Mutations in a minibinder against a Spirulina DUF4160 protein

The target is a DUF4160 domain-containing protein from Spirulina, and the sequence used may be one domain of it.

Target sequence: MGRVSTVRFSGLDARFYSNDHLPPHFHLEKDGEWEVKVKFLFDHEDDIFEIVYGKGPNKKQRKQILKTIRQKSENKDKPSVREKLLKEWEQKVSI

Starting binder, 86 residues: NNSDRERKLITRLYAEIVAMVNRTKSRKQLRRLARSREFRGKIRRVMILSRRQGVSRKRLREYRRMFRRMIRKKWARNRKKELANQ

Folding the sequences together gives this model.
């Protein structure tokens, strides 16, 4: 289990689990309050967030998370945030 | 190594499948995609490679359900868009 290095969200803990499954995702937790899976390859919010426990991120947090994972590269030669997350998932997760 | 390359290929094929589904803008386009040899072939390759990586039969059944659900959800979204445009 390793911290996600591609993205950082203040006050939240983002992790890949070393033994996990498709679809590609990371776990995002607010300590003791909630945990969600963030399925970052999907376009729609309803497909991206899967509640593990608790109420999950509030409206403001969801907007910030979505904005971050949807960030495109400055030019076509550099990877987008989604591409970086996918590469990190490939390195850290066995399916 | 060979196992590592196969895991990367599974992930890349999955990302391609998602992108193909997301690009559809109508139920007709999605139906054409779902019937296409290319799309079905990519799903088949994900399943075969996953089995070679040791993914359990139970998990492989879950993957098949996952792909069906992906199509079902996109169908509903495309239908909603089409009705909104009437």
């Amino acid at each position: 289990m390793g911290r996600v290095s591609t993205v950082r969200f203040s006050g939240l803990d983002a992790r890949f689990y070393s033994n996990d499954h498709l679809p590609p995702h990371f776990h995002l937790e607010k300590d003791g309050e909630w945990e969600v899976k963030v399925k970052f390859l999907f376009d729609h919010e309803d497909d991206i967030f899967e509640i593990v426990y608790g109420k999950g991120p509030n409206k403001k947090q969801r907007k910030q998370i979505l904005k971050t994972i949807r960030q495109k590269s400055e030019n076509k030669d550099k990877p987008s945030v989604r591409e970086k997350l996918l590469k990190e998932w490939e390195q850290k997760v066995s399916i | 190594n060979n196992s590592d390359r196969e895991r990367k290929l599974i992930t890349r094929l999955y990302a391609e499948i998602v992108a193909m589904v997301n690009r559809t803008k109508s139920r007709k386009q999605l139906r054409r995609l779902a019937r296409s040899r290319e799309f079905r072939g990519k799903i088949r390759r994900v399943m075969i490679l996953s089995r070679r990586q040791g993914v359990s039969r139970k998990r492989l059944r879950e993957y098949r359900r996952m792909f069906r659900r992906m199509i079902r959800k996109k169908w509903a979204r495309n239908r909603k868009k089409e009705l909104a445009n009437q």

The site on the target combines loop residues (H21 to P24, L41 to H44 and V93 to I95) with helical ones (D46, D47, L86, W89 and E90), offering both nonpolar surface and acidic side chains. The starting binder meets it with helices 1 and 4. All structures and outcomes here come from computational prediction, and no binding was measured. Each design is compared with the working design, the best one so far, which is initially the starting binder. Mutations always refer to the binder.

1. The T11Q design receives a predicted verdict of strongly detrimental. T11, on helix 1, rests against target L86, W89 and E90, whereas the glutamine variant has no reliable binding pose. A long, flexible amide probably suits this largely nonpolar pocket less well than compact threonine does. The mutation is dropped.

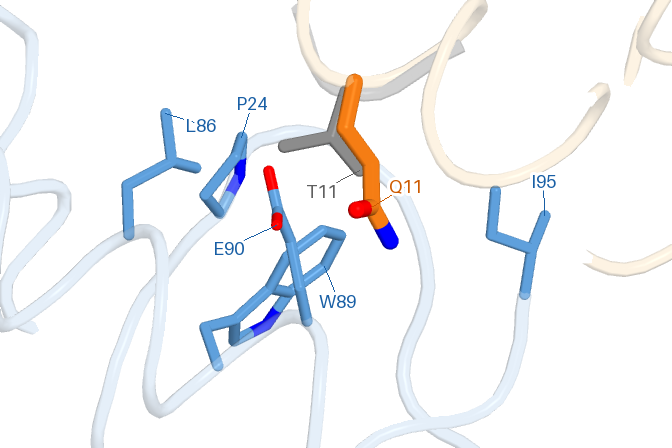
T11Q beside target P24, L86, W89, E90 and I95, with the old side chain gray, the new one orange and target residues blue, as in all close-ups. Dashes in these pictures mark polar contacts in a single prediction; some don't hold up in repeat predictions, and the text doesn't count them.

2. Y14N is flagged as probably indistinguishable from the working design in predicted binding. The helix 1 tyrosine lies against target L22, P23, P24 and L41, which asparagine only grazes. Binder I10 picks up target L22, while binder N22 loses its hydrogen bond to target D43. The contacts do not readily explain why losing the ring costs so little. Y14 stays.

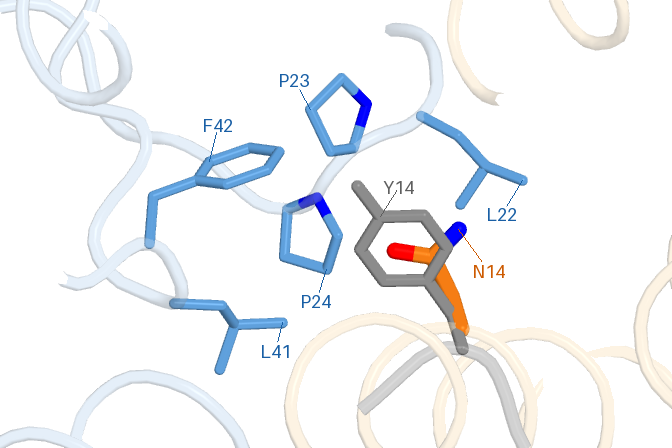
Y14N with target L22, P23, P24, L41 and F42.

3. For A15V+V46T+Y63N, computed binding is weaker. V15 gains packing on target L41, and T46, on helix 3, loses a marginal contact with target L22. On helix 4, Y63 packs against target H21 and L22 and hydrogen-bonds to the L22 backbone, but N63 hardly reaches L22. Binder T11 and R12 also lose hold of target E90. The lost tyrosine contacts are a plausible cause, though not an isolated one, and all three mutations are discarded.

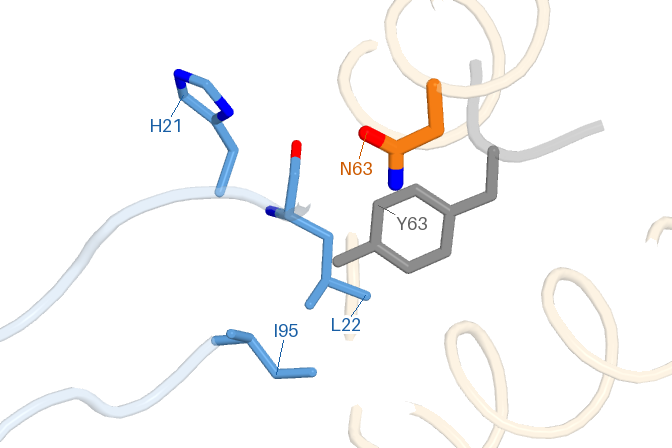
Y63N with target H21, L22 and I95.

4. K8E+R59I+Y63F against the working design gives a large predicted advantage to the working design. No dependable pose emerges. K8E puts a negative charge where lysine lay against target E90, R59I shortens a helix 4 side chain that met target H21, and Y63F removes the hydroxyl that presumably bonds to the target L22 backbone. Any of these could contribute, and none is kept.

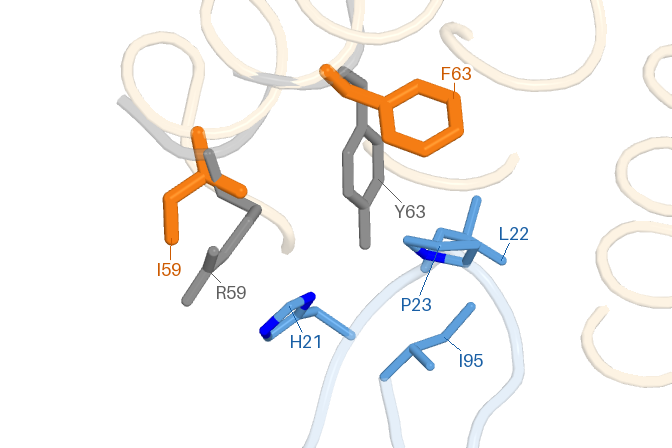
Y63F and R59I, overlaid on the working design's pose, with target H21, L22, P23 and I95.

5. The T11I variant shows essentially unchanged predicted binding. Isoleucine keeps threonine's contacts with target L86, W89 and E90 and adds I95. Elsewhere, binder R59 gains a hydrogen bond to target H21, and binder R12 loses its salt bridge to E90. Taken with T11Q, this suggests that the pocket accepts a side chain branched close to the backbone and does not need the hydroxyl. T11 is retained.

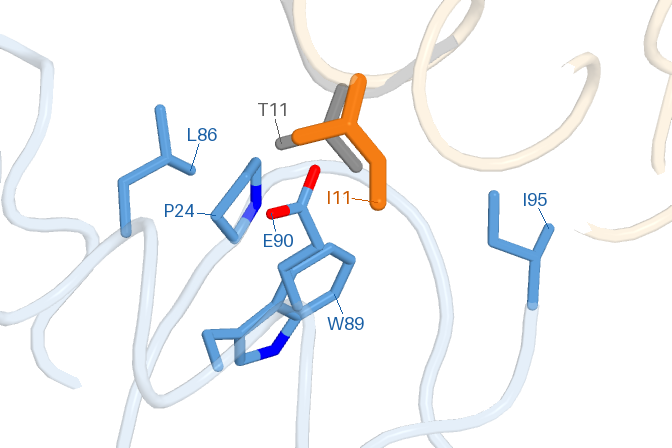
T11I with target P24, L86, W89, E90 and I95.

6. K8H+I10V+Y63V is assessed as highly detrimental to predicted binding. The variant cannot be placed on the target with confidence. The original residues contact target E90 (K8), I95 (I10), and H21 and L22 (Y63). Valine has less reach than either residue it replaces and offers no side-chain hydrogen bond, but the individual effects cannot be separated. The set is rejected.

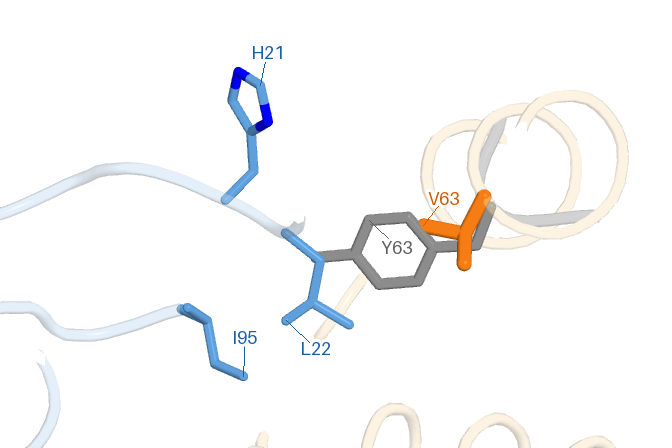
Y63V, overlaid on the working design's pose, with target H21, L22 and I95.

7. R77Y is flagged as probably looser than the working design in the prediction. R77, on helix 4, packs against target H44 and forms a salt bridge with target D47. Tyrosine keeps the packing but has no charge for the bridge, which likely accounts for part of the loss. Binder K73 now packs on D47, and binder V18 loses contact with target F42. R77 stays.

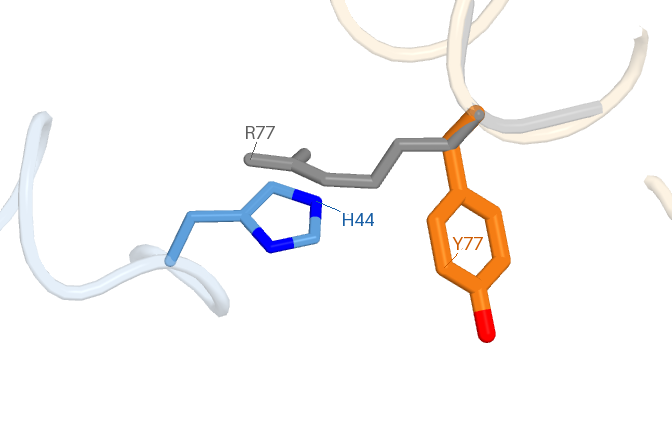
R77Y with target H44, the earlier binder overlaid on the new pose.

8. Computed binding for K8N+T11L+R77E is much weaker. No credible pose is available to inspect. R77E places an acid where arginine paired with target D47, so repulsion is likely. T11L changes the branching of the side chain against target L86 and W89, and K8N removes a positive charge beside target E90. Their shares are unresolved, and none is carried forward.

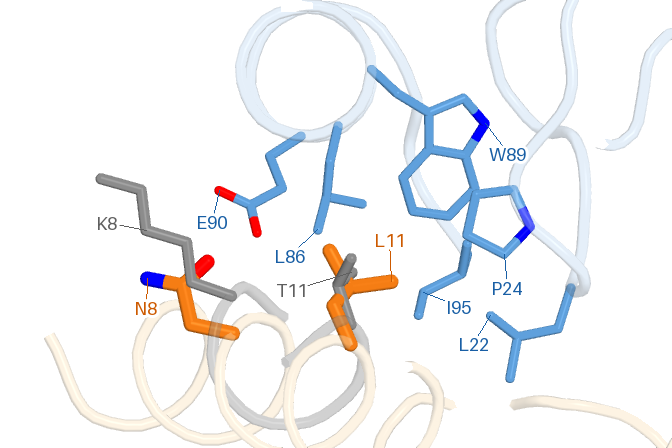
T11L and K8N with target L22, P24, L86, W89, E90 and I95.

9. Between R77K and the working design, the predicted advantage goes to the working design. Lysine still lies against target H44, but the salt bridge to D47 disappears despite the conserved charge. As with tyrosine, binder V18 loses target F42. The position appears to need the longer reach and broad guanidinium group of arginine, which is retained.

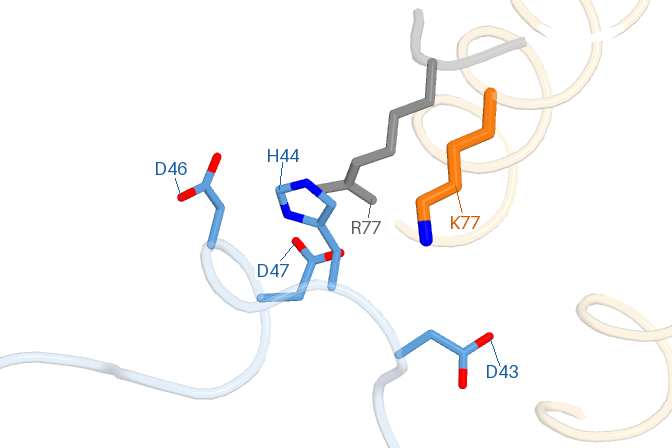
R77K with target D43, H44, D46 and D47.

10. The R7I+K8R+Y14L variant shows far poorer predicted binding. Its placement is too uncertain to assign contacts. In the working design, R7 only brushes target S94 and I95, K8 meets E90, and Y14 covers L22 to P24 and L41. Since Y14N was tolerated, loss of the ring alone is an unconvincing explanation, and the cause remains unclear. All three are dropped.

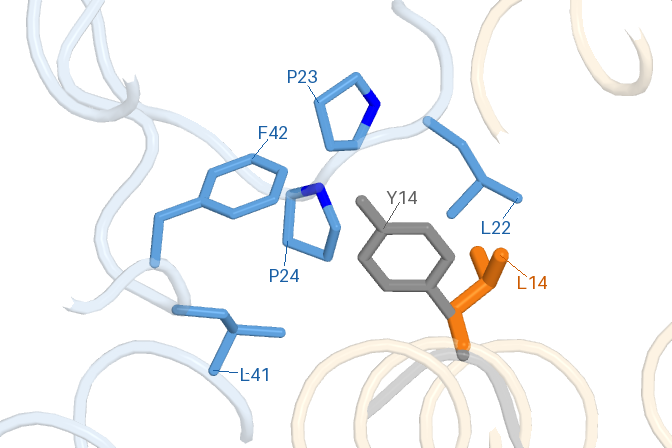
Y14L, overlaid on the working design's pose, with target L22, P23, P24, L41 and F42.

11. For K8R+I10M+A15K, the predicted verdict is detrimental. R8 scarcely reaches target E90, M10 trades target I95 for L22, and K15 forms a new salt bridge with target E83. Binder T11 gains a hydrogen bond to E90 but loses packing on target L86, and the bridge from binder R12 to E90 breaks. The new polar contacts apparently do not offset the disturbance along helix 1, and the working design stands.

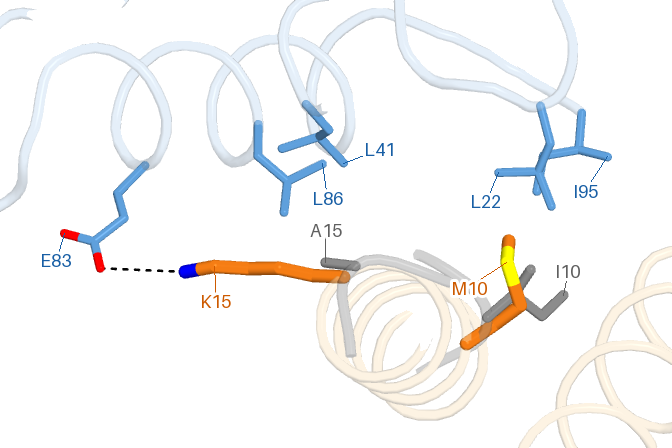
A15K and I10M with target L22, L41, E83, L86 and I95.

12. V18I+N22H+Y63L is flagged as probably much looser than the working design. The prediction yields no trustworthy pose. V18I adds bulk against target F42, N22H replaces an amide bonded to target D43 with a ring, and Y63L removes the side chain's ability to bond to the target L22 backbone. No single mutation can be blamed, and none is adopted.

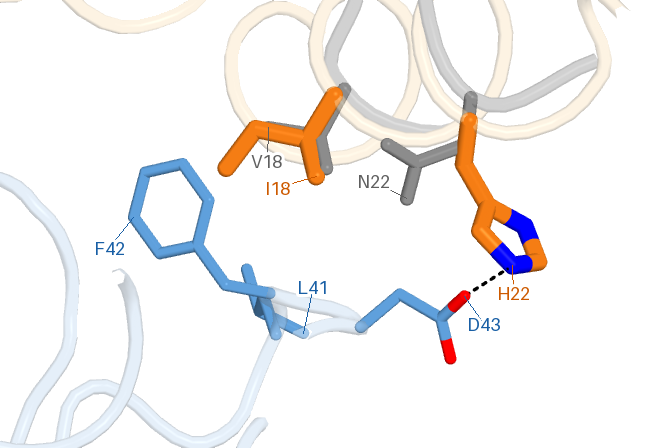
N22H and V18I with target L41, F42 and D43.

13. For I10L+M70I+R77I, computed binding falls sharply. The complex has no well-defined pose. I10L reshapes the side chain against target I95, and M70I puts a stiffer, branched residue where helix 4 meets target F42. R77I cannot form the salt bridge to target D47, which fits the earlier losses at that position, though the other mutations may add to the effect. The set is discarded.

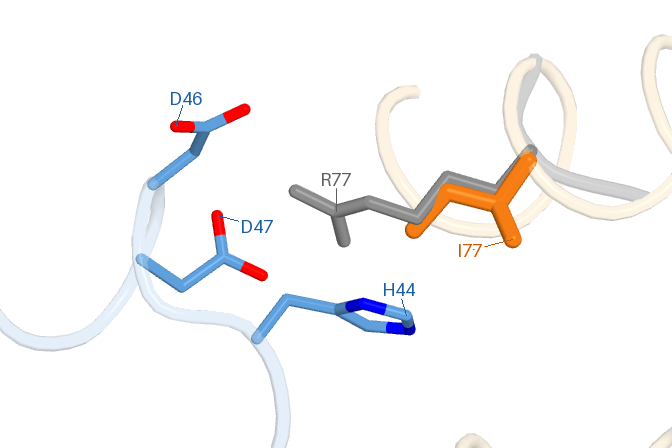
R77I, overlaid on the working design's pose, with target H44, D46 and D47.

14. K8N against the working design is a predicted tie. Asparagine rests against target E90 just as lysine does, so a positive charge seems unnecessary here. This suggests that the loss in design 8 arose mainly from T11L, R77E or the combination. K8 is left in place.

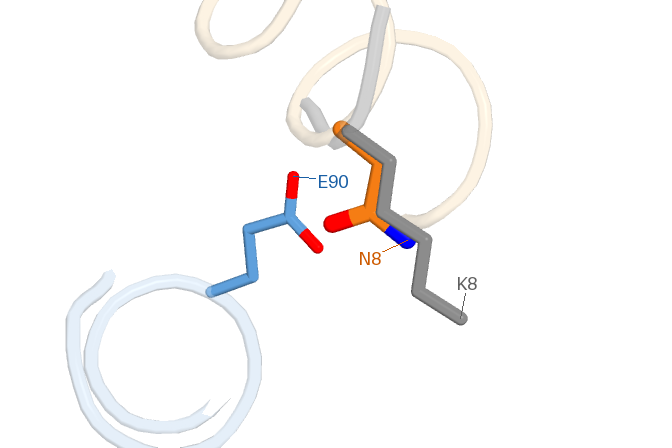
K8N with target E90.

15. The R12D+Y63F+R77Q variant shows much poorer predicted binding. It settles into no reliable pose. The mutations remove the groups behind three polar interactions: the R12 salt bridge to target E90, the Y63 hydrogen bond to the target L22 backbone and the R77 bridge to target D47. D12 may also repel E90. The effects are confounded, and all three are rejected.

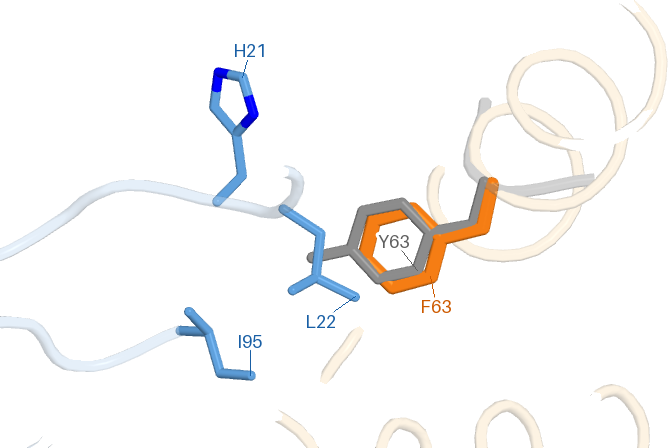
Y63F, overlaid on the working design's pose, with target H21, L22 and I95.

16. Y63K is assessed as strongly detrimental to predicted binding. Lysine only skims target L22, giving up the packing on H21 and the backbone hydrogen bond. Binder R12 and K73 lose their salt bridges, and K73 sits near the like-charged target K39, although binder N22 gains a bond to the target L41 backbone. This single mutation suggests that tyrosine anchors the pose, consistent with the losses in every combination that replaced it. Y63 stays.

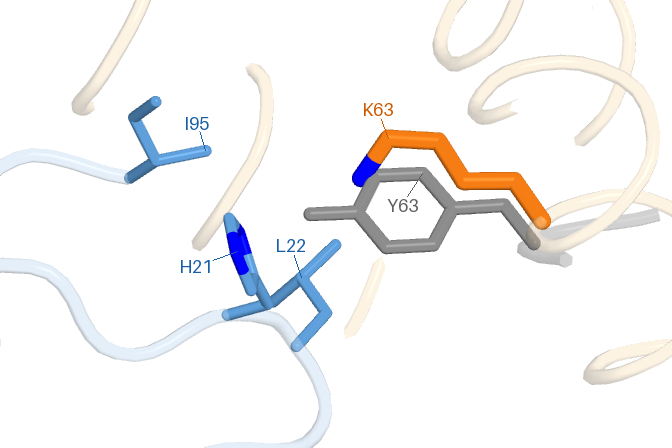
Y63K with target H21, L22 and I95.

17. N22Q is flagged as probably much tighter than the working design in the prediction. N22, on helix 1, packs against target D43 and hydrogen-bonds to it. Glutamine keeps that packing, bonds to the D43 backbone and also reaches target F42. The extra methylene probably lets the amide fit this loop better while adding nonpolar contact. N22Q is carried forward as the new working design.

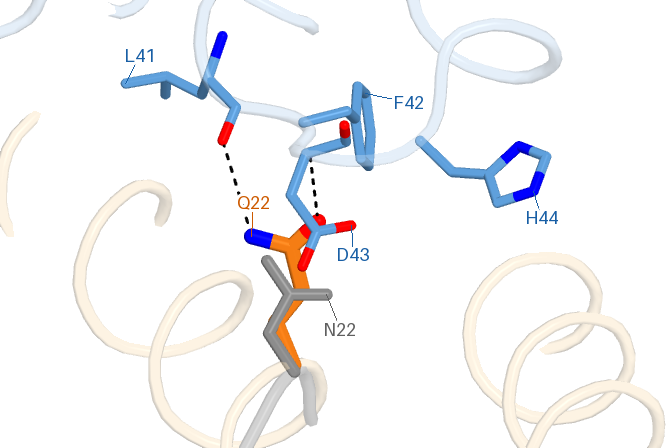
N22Q with target L41, F42, D43 and H44.

18. For M20E+R27P+K73R, added to N22Q, computed binding is tighter. Positions 20 (helix 1) and 27 (helix 2) make no lasting target contact before or after mutation. On helix 4, R73 keeps lysine's salt bridge to target D47 and adds a hydrogen bond to the target D46 backbone, as a guanidinium group with several donors can. Binder M66 also regains packing on target P23. K73R is the most direct explanation, but it is not isolated, and the other two could act through the binder's fold. All three are kept.

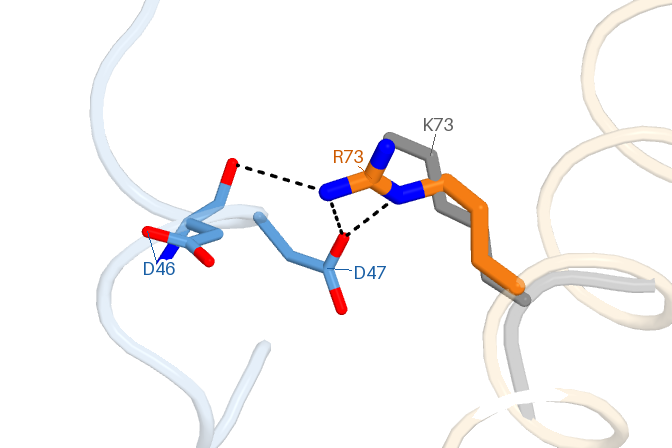
K73R with target D46 and D47.

The best design overall is M20E+N22Q+R27P+K73R, which has a confidently modelled interface and is predicted to bind far better than the starting binder. In this final model, Q22 still packs on target D43, but its backbone hydrogen bond and F42 contact do not persist, so those details are less certain than the benefit of the mutation.

Final binder sequence: NNSDRERKLITRLYAEIVAEVQRTKSPKQLRRLARSREFRGKIRRVMILSRRQGVSRKRLREYRRMFRRMIRRKWARNRKKELANQ

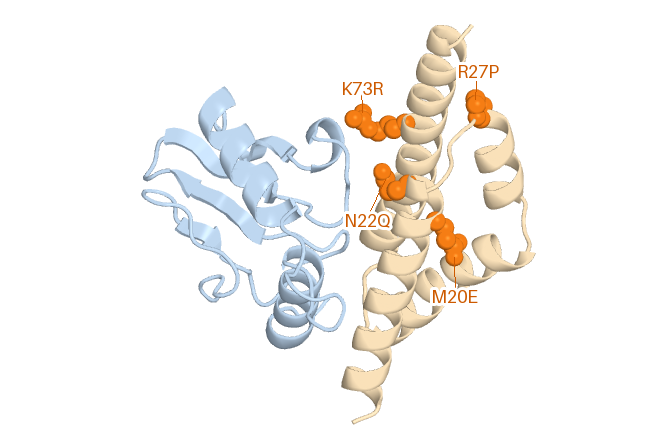
The whole final complex, with the target pale blue, the binder pale orange and side chains that differ from the start as orange spheres.

Against this target, the predictions favor a nonpolar core with specific polar contacts at its edges. On binder helix 4, they favor tyrosine at 63, packing on target H21 and L22 and bonding to the L22 backbone, and arginine at 77 against target H44 and D47. Arginine at 73 also engages this acidic patch, though it was tested only in combination. On helix 1, they favor glutamine at 22 beside target D43, and threonine or isoleucine at 11 against target L86, W89 and E90. Binder I10, Y14, V18, M66 and M70 cover the target's nonpolar loop residues, and R59 meets target H21. Of these, only Y14 was varied alone, and it tolerates asparagine, as does position 8.

The predictions disfavor glutamine at 11, lysine at 63, and tyrosine or even lysine at 77. On the weaker evidence of combined mutations, they also argue against other replacements for Y63 and against acidic side chains facing target D47 or E90.